Side-chain changes in an antibody Fv designed against a HicA family toxin

The target is a bacterial HicA family toxin from a type II toxin-antitoxin system: MTGMPVITSKIMIEFLSSLGFKQKRHKGSHKFFRHPDGRTTTVPDHKGEDLGRGITNKILKDAEVTINDFINWR

The starting Fv, numbered sequentially along each chain, is: VH: EVQLVQSGAEVKKPGSSVKVSCKASGYTFTNIRIHWVRQAPGQGLEWIGEILVGNGNTKYNQKFKDRATLTVDKSTSTAYMELSSLRSEDTAVYYCARHDIIAPYFSLDVWGQGTLVTVSS VL: DIQMTQSPSSVSASVGDRVTITCKASQSVEDVLAWYQQKPGKSPKLLIYKAGNLQSGVPSRFSDSGSGTDFTLTISSLQPEDFATYFCQQLYKKPLTFGGGTKVEIK

All structures and effects described here are computed, not measured, and rest on a model's assessment of the predicted interface.

The first design carries heavy F106V, which is computed to be unfavorable relative to the starting Fv, the initial reference. Heavy Phe106, in CDR-H3, rests against target Pro36 and Asp37, both in a loop. With valine, the model cannot place the antibody reliably, so the new contacts are unknown. A short, branched side chain probably cannot cover the surface that the ring does.

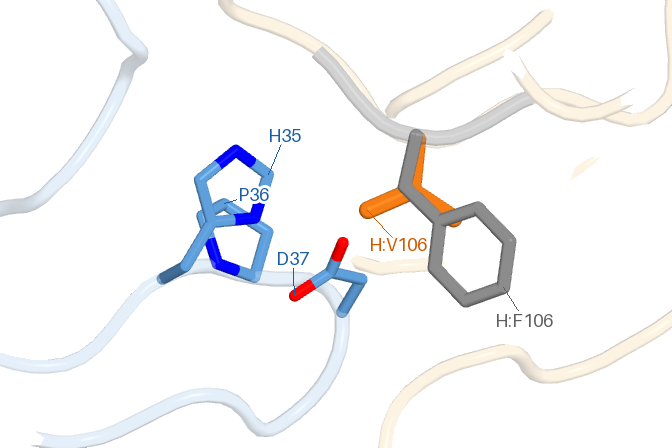
Heavy F106V beside target His35, Pro36 and Asp37, with the old side chain in gray, the new one in orange and target residues in blue. Each close-up shows one of several predicted models, with close polar atoms joined by dashes; only those that persist from model to model count as bonds in the text.

Light Y92R leaves the modelled interaction about the same, and the reference is kept. This CDR-L3 position makes a backbone hydrogen bond to target Arg34 with either side chain, which may explain the tolerance. Arginine also puts a positive charge near that of target Arg34, at no evident net cost.

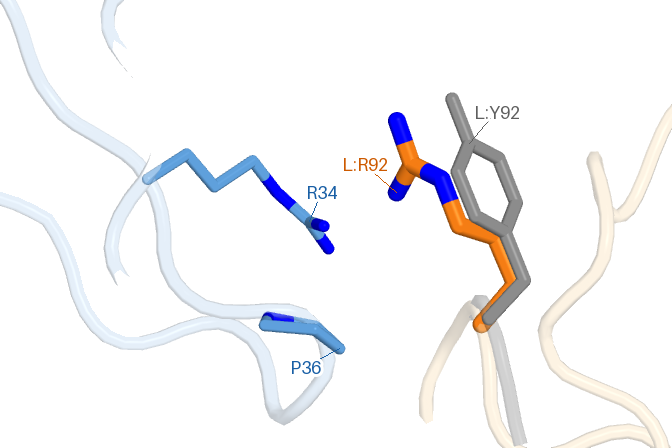
Light Y92R with target Arg34 and Pro36.

Next door, light L91V brings a predicted loss. Light Leu91 only grazes target Pro36, and the valine design has no dependable binding geometry. So slight a contact does not explain the result, although leucine may help support the surrounding antibody loops.

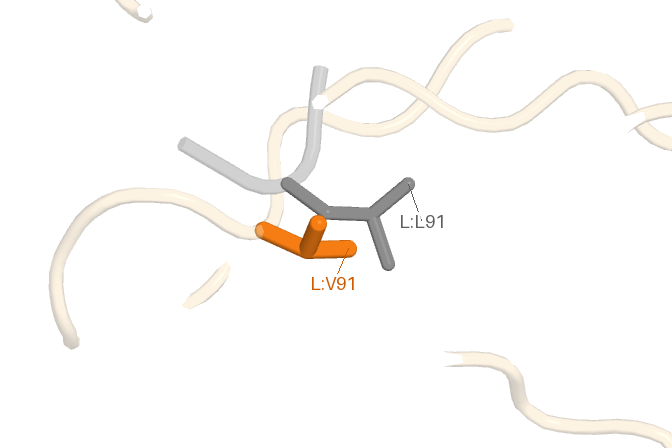
Light L91V, with no target residue near enough to be drawn.

With heavy H99Y, the modelled interaction gets weaker. Heavy His99, in CDR-H3, lies against target Asp37 and hydrogen bonds to it, whereas the tyrosine design cannot be positioned with confidence. Tyrosine can also donate a hydrogen bond, but its hydroxyl sits farther from the backbone than the histidine nitrogens, so the compact ring probably suits the spacing better.

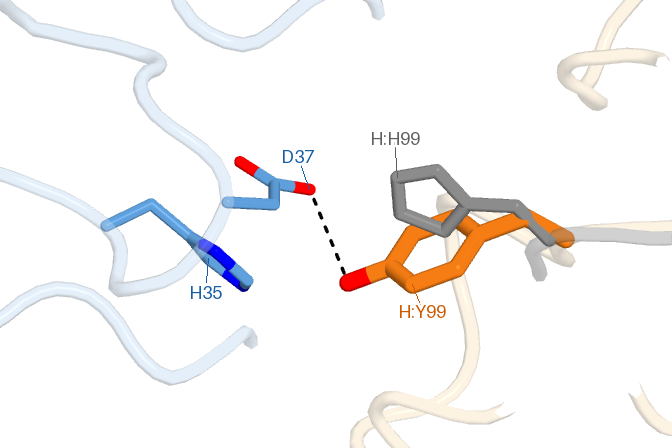
Heavy H99Y with target His35 and Asp37.

Heavy Y105Q is computed to be neutral and is not carried forward. Tyrosine and glutamine each make only marginal contact with target His35. Although this position lies within CDR-H3, its aromatic ring appears to contribute little to the interface.

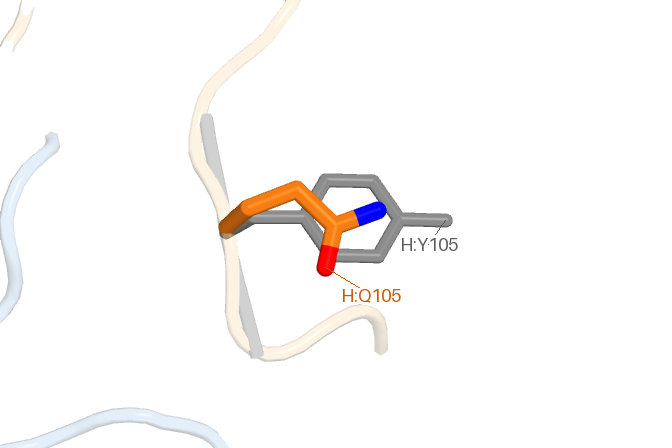
Heavy Y105Q, with no target residue close enough to appear.

Heavy I102M produces a large predicted gain and becomes the reference. Isoleucine at this CDR-H3 position sits against target Leu19, a helix residue. Methionine keeps that contact and also reaches target Val65 and Asp69. Both side chains are nonpolar, but methionine is longer, unbranched and more flexible, which likely lets it settle across more of the hydrophobic surface offered by the target's leucine and valine.

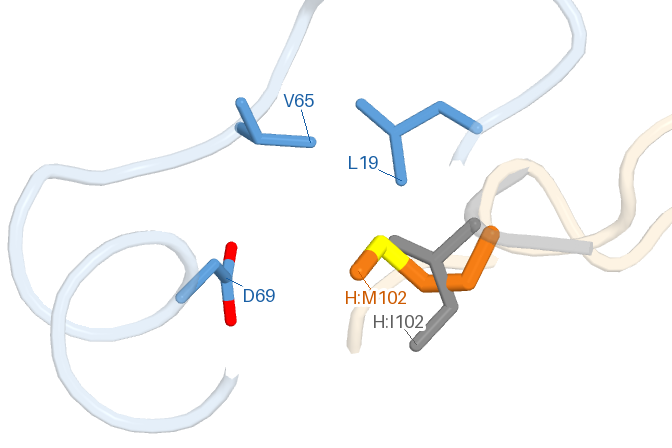
Heavy I102M with target Leu19, Val65 and Asp69.

On this new reference, heavy F106R is computed to be strongly unfavorable. The phenyl ring that covers target Pro36 and Asp37 is gone, and no trustworthy arrangement of the complex emerges. Arginine might seem a natural partner for the aspartate, but a nearby opposite charge does not guarantee a salt bridge. The site seems to need a nonpolar face more than a charge.

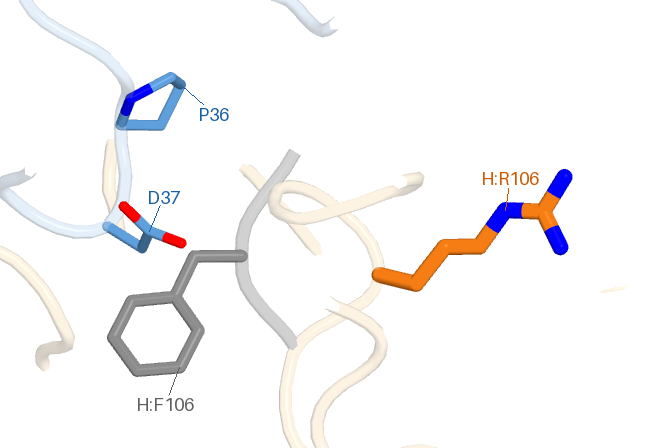
Heavy F106R, laid onto the reference pose, with target Pro36 and Asp37.

The combination heavy N31Y + heavy F106N + light K94R gives a large predicted loss. In the reference, heavy Asn31 of CDR-H1 hydrogen bonds to target Asp69, heavy Phe106 covers target Pro36 and Asp37, and light Lys94 of CDR-L3 just brushes target Asp37. The new complex is too uncertain to read. Removal of the phenylalanine is a plausible cause, given the earlier single changes, but this design cannot separate the three effects.

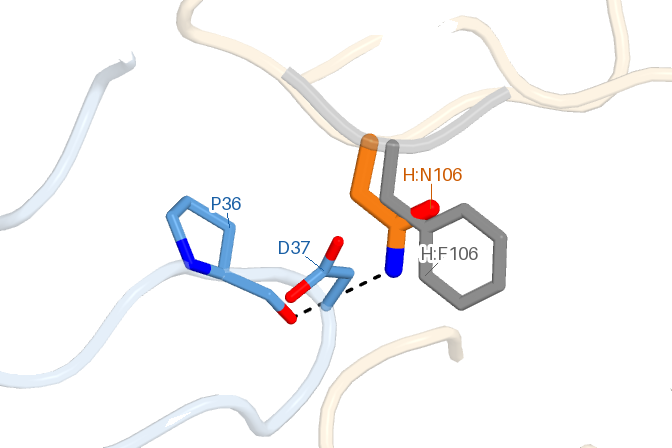
Heavy F106N with target Pro36 and Asp37.

Heavy F106H makes the modelled interaction weaker. Histidine still lies against target Pro36 and Asp37, and heavy Arg33 even gains a salt bridge to target Asp37. A flat ring thus appears sufficient to preserve the arrangement, but the smaller, more polar imidazole is probably a poorer match for the hydrocarbon ring of proline.

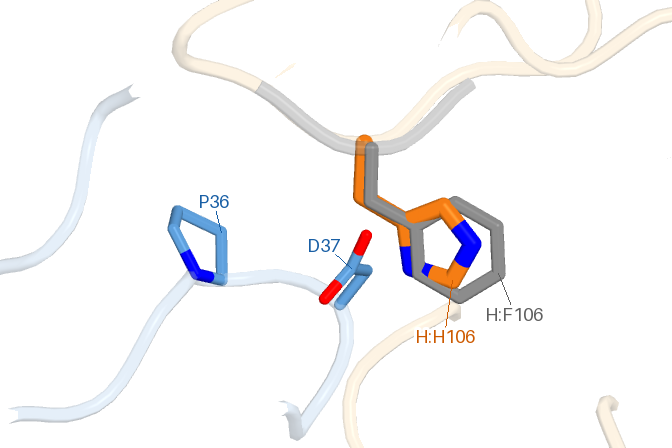
Heavy F106H with target Pro36 and Asp37.

Heavy L52N is computed to be favorable, and it joins heavy Met102 in the reference. Leucine at this CDR-H2 position presses against target Glu64, a loop residue, but offers nothing to its carboxylate. Asparagine is of similar size and donates a hydrogen bond to it. The gain likely comes from giving a charged target group a polar partner.

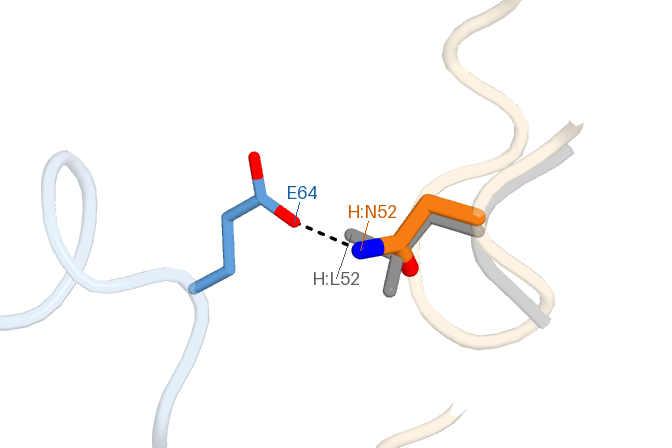
Heavy L52N with target Glu64.

Light V32E yields neither a predicted gain nor a loss, so valine stays. Either residue at this CDR-L1 position only skims target Pro36. With glutamate, the close approach of two positive charges, light Lys50 and target Lys22, disappears. That brings no net benefit, suggesting that this repulsion is a minor matter.

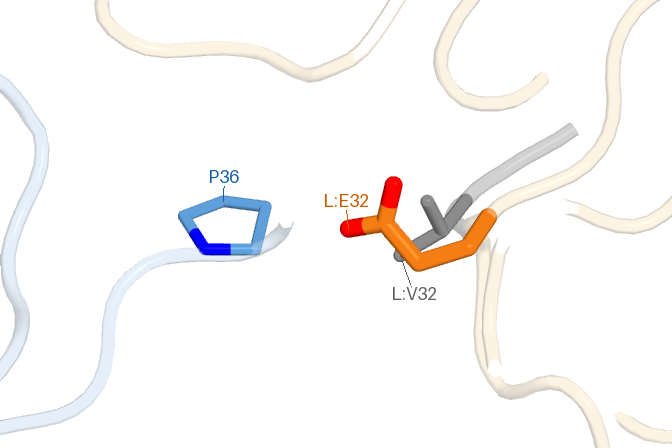
Light V32E with target Pro36.

With heavy F106K, the modelled interaction gets much weaker. The ring against target Pro36 and Asp37 gives way to a flexible, charged chain, and the model no longer settles on a reliable placement. Lysine echoes arginine here, supporting the inference that attraction to the aspartate cannot replace aromatic packing.

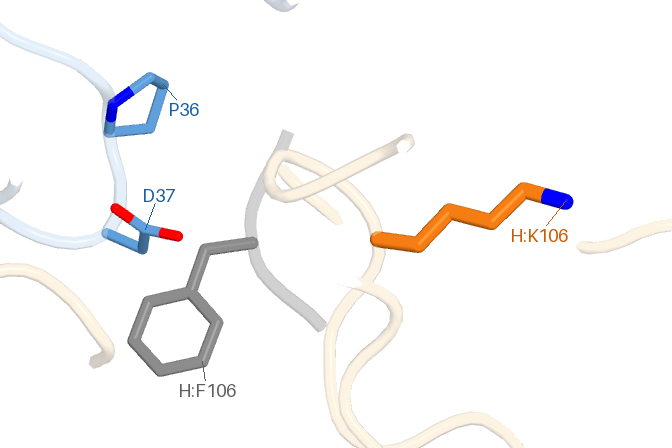
Heavy F106K, superimposed on the reference pose, with target Pro36 and Asp37.

Heavy P104L leads to a large predicted loss. Heavy Pro104, in CDR-H3, lightly contacts target Ser18, Leu19, Gly20, His35 and Pro36. Leucine keeps these faint contacts and adds another with target Ser17, so the contacts alone do not account for the outcome. Proline restricts backbone rotation and may hold CDR-H3 in the shape that presents its neighbors to the target. The bulkier leucine may also fit the space poorly.

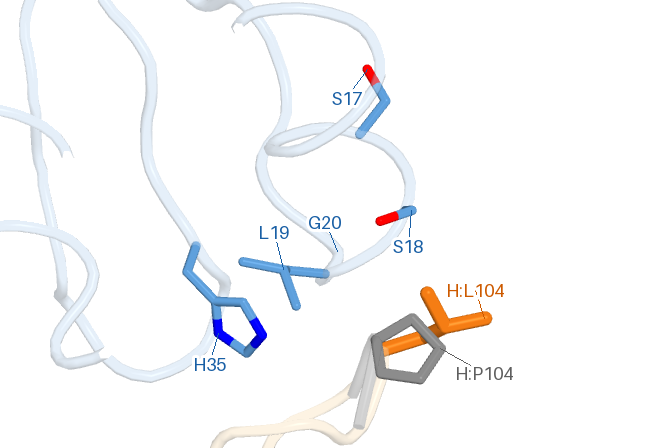
Heavy P104L with target Ser17, Ser18, Leu19, Gly20 and His35.

The combination heavy N31H + heavy A103K + light K94R gives a predicted gain, and all three changes enter the reference. Heavy His31 retains the hydrogen bond that asparagine makes to target Asp69 and adds packing against that residue. Heavy Lys103 makes the same backbone hydrogen bond to target His35 as alanine. Light Arg94 hydrogen bonds to the backbone of target Asp37, a residue that lysine scarcely reaches. The backbone bond from light Tyr92 to target Arg34, absent in the preceding reference, also returns. The histidine ring and arginine's broad hydrogen-bonding group are both plausible contributors, but no change is tested alone, so none can take the credit.

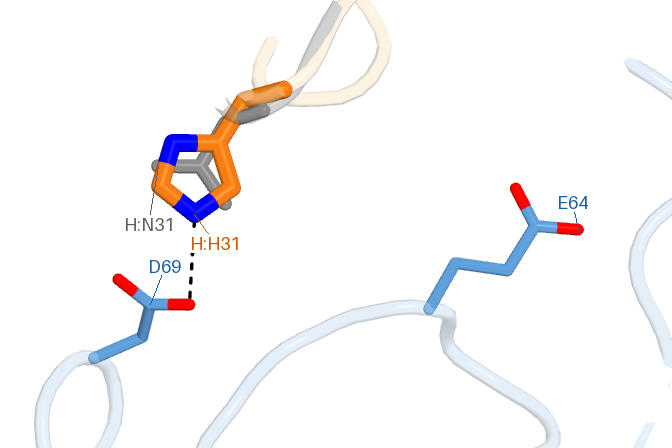
Heavy N31H with target Glu64 and Asp69.

Heavy R33Q is computed to be unfavorable. Heavy Arg33, in CDR-H1, forms a salt bridge with target Glu64 while sitting near the like charge of target Arg39. Glutamine removes both the attraction and the repulsion, leaving only a glancing contact with target Asp37. The salt bridge is apparently worth more than the repulsion costs.

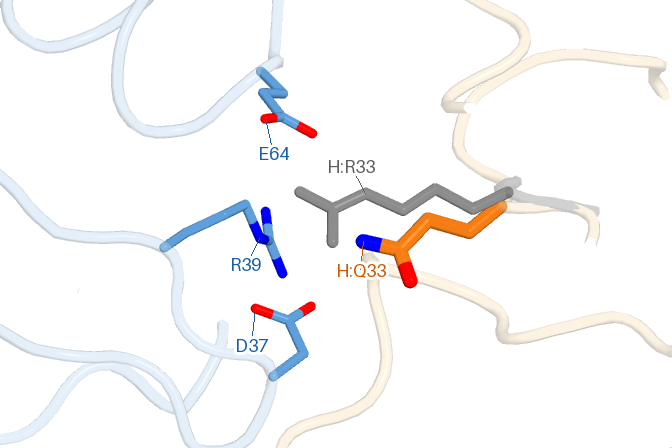
Heavy R33Q with target Asp37, Arg39 and Glu64.

Heavy F106Y weakens the modelled interaction. Tyrosine covers target Pro36 and Asp37 as phenylalanine does, but the light chain loses the hydrogen bonds from its Tyr92 to target Arg34 and from its Arg94 to the backbone of target Asp37. Accommodating the extra hydroxyl may shift the light chain against the target. A conservative change can keep its own contacts while disturbing those of other residues.

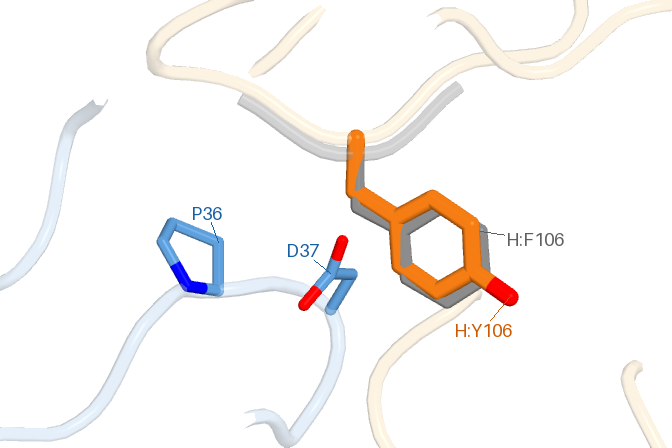
Heavy F106Y with target Pro36 and Asp37.

Together, heavy I101D + heavy K103L + heavy P104L are computed to be strongly unfavorable. In the reference, heavy Ile101 makes a backbone hydrogen bond to target Arg39 and leans on target Glu64, heavy Lys103 has its backbone bond to target His35, and heavy Pro104 lightly meets the surface around target Gly20. The altered loop yields no credible complex. Aspartate could be repelled by target Glu64, but heavy P104L alone already causes a large predicted loss, so the other two changes cannot be judged.

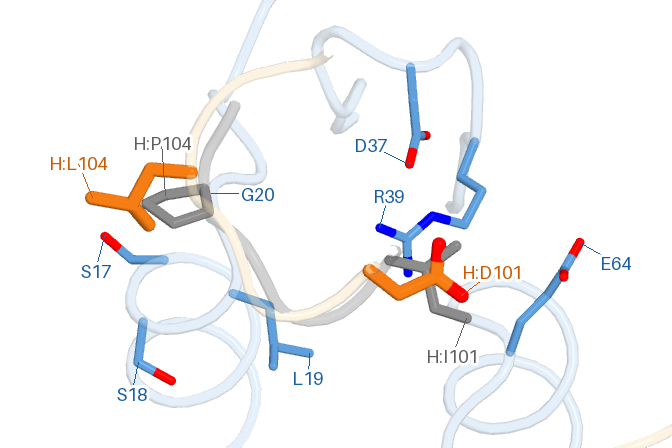
Heavy I101D + heavy P104L with target Ser17, Ser18, Leu19, Gly20, Asp37, Arg39 and Glu64.

With heavy I32V + heavy H99N + light Y92R, the modelled interaction gets much weaker. In the reference, heavy Ile32 of CDR-H1 has no consistent target contact, heavy His99 bonds to and rests on target Asp37, and light Tyr92 makes its backbone bond to target Arg34. The new placement is too doubtful to assign contacts. Because light Y92R alone is neutral on the starting Fv and heavy H99Y is unfavorable there, suspicion falls on losing the histidine, although an indirect effect of heavy I32V remains possible.

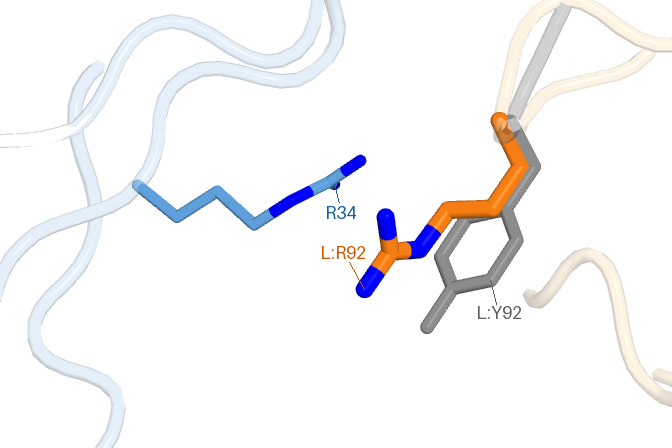
Light Y92R, laid onto the reference pose, with target Arg34.

The best design overall carries heavy N31H + heavy L52N + heavy I102M + heavy A103K + light K94R. Its interface is modelled with confidence, and it shows a large predicted gain over the starting Fv.

Its sequence is: VH: EVQLVQSGAEVKKPGSSVKVSCKASGYTFTHIRIHWVRQAPGQGLEWIGEINVGNGNTKYNQKFKDRATLTVDKSTSTAYMELSSLRSEDTAVYYCARHDIMKPYFSLDVWGQGTLVTVSS VL: DIQMTQSPSSVSASVGDRVTITCKASQSVEDVLAWYQQKPGKSPKLLIYKAGNLQSGVPSRFSDSGSGTDFTLTISSLQPEDFATYFCQQLYKRPLTFGGGTKVEIK

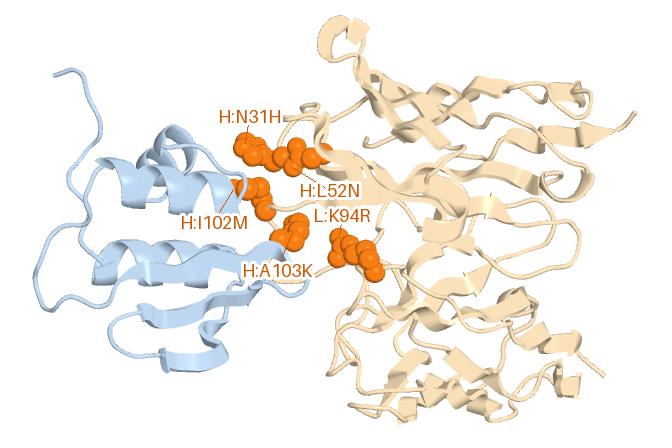
The whole final complex, with the target in pale blue, the antibody in pale orange and side chains that differ from the start as orange spheres.

Against this target, the predictions favor an interface centered on CDR-H3. Heavy position 106 does best with phenylalanine over target Pro36 and Asp37, and heavy 99 with histidine bonded to target Asp37. Heavy 102 benefits from the long, flexible, nonpolar methionine, which contacts target Leu19 and Val65 in the final complex. Heavy 104 prefers proline to leucine, perhaps for loop shape. Backbone hydrogen bonds from heavy 101, heavy 103 and light 92 engage target Arg39, His35 and Arg34, respectively.

Around this center, the predictions favor hydrogen-bond donors and positive charge facing the target's acidic residues. Heavy Arg33 and Asn52 pair with target Glu64. Heavy His31 meets target Asp69 and light Arg94 meets the backbone of target Asp37, though these two are supported only as a set with heavy Lys103. Heavy 105 and light 32 and 92 tolerate the single changes tried. The changes to avoid are small, charged or more polar replacements for heavy Phe106, even tyrosine, along with replacing heavy His99 or Pro104, giving up the salt bridge of heavy Arg33, and shortening light Leu91.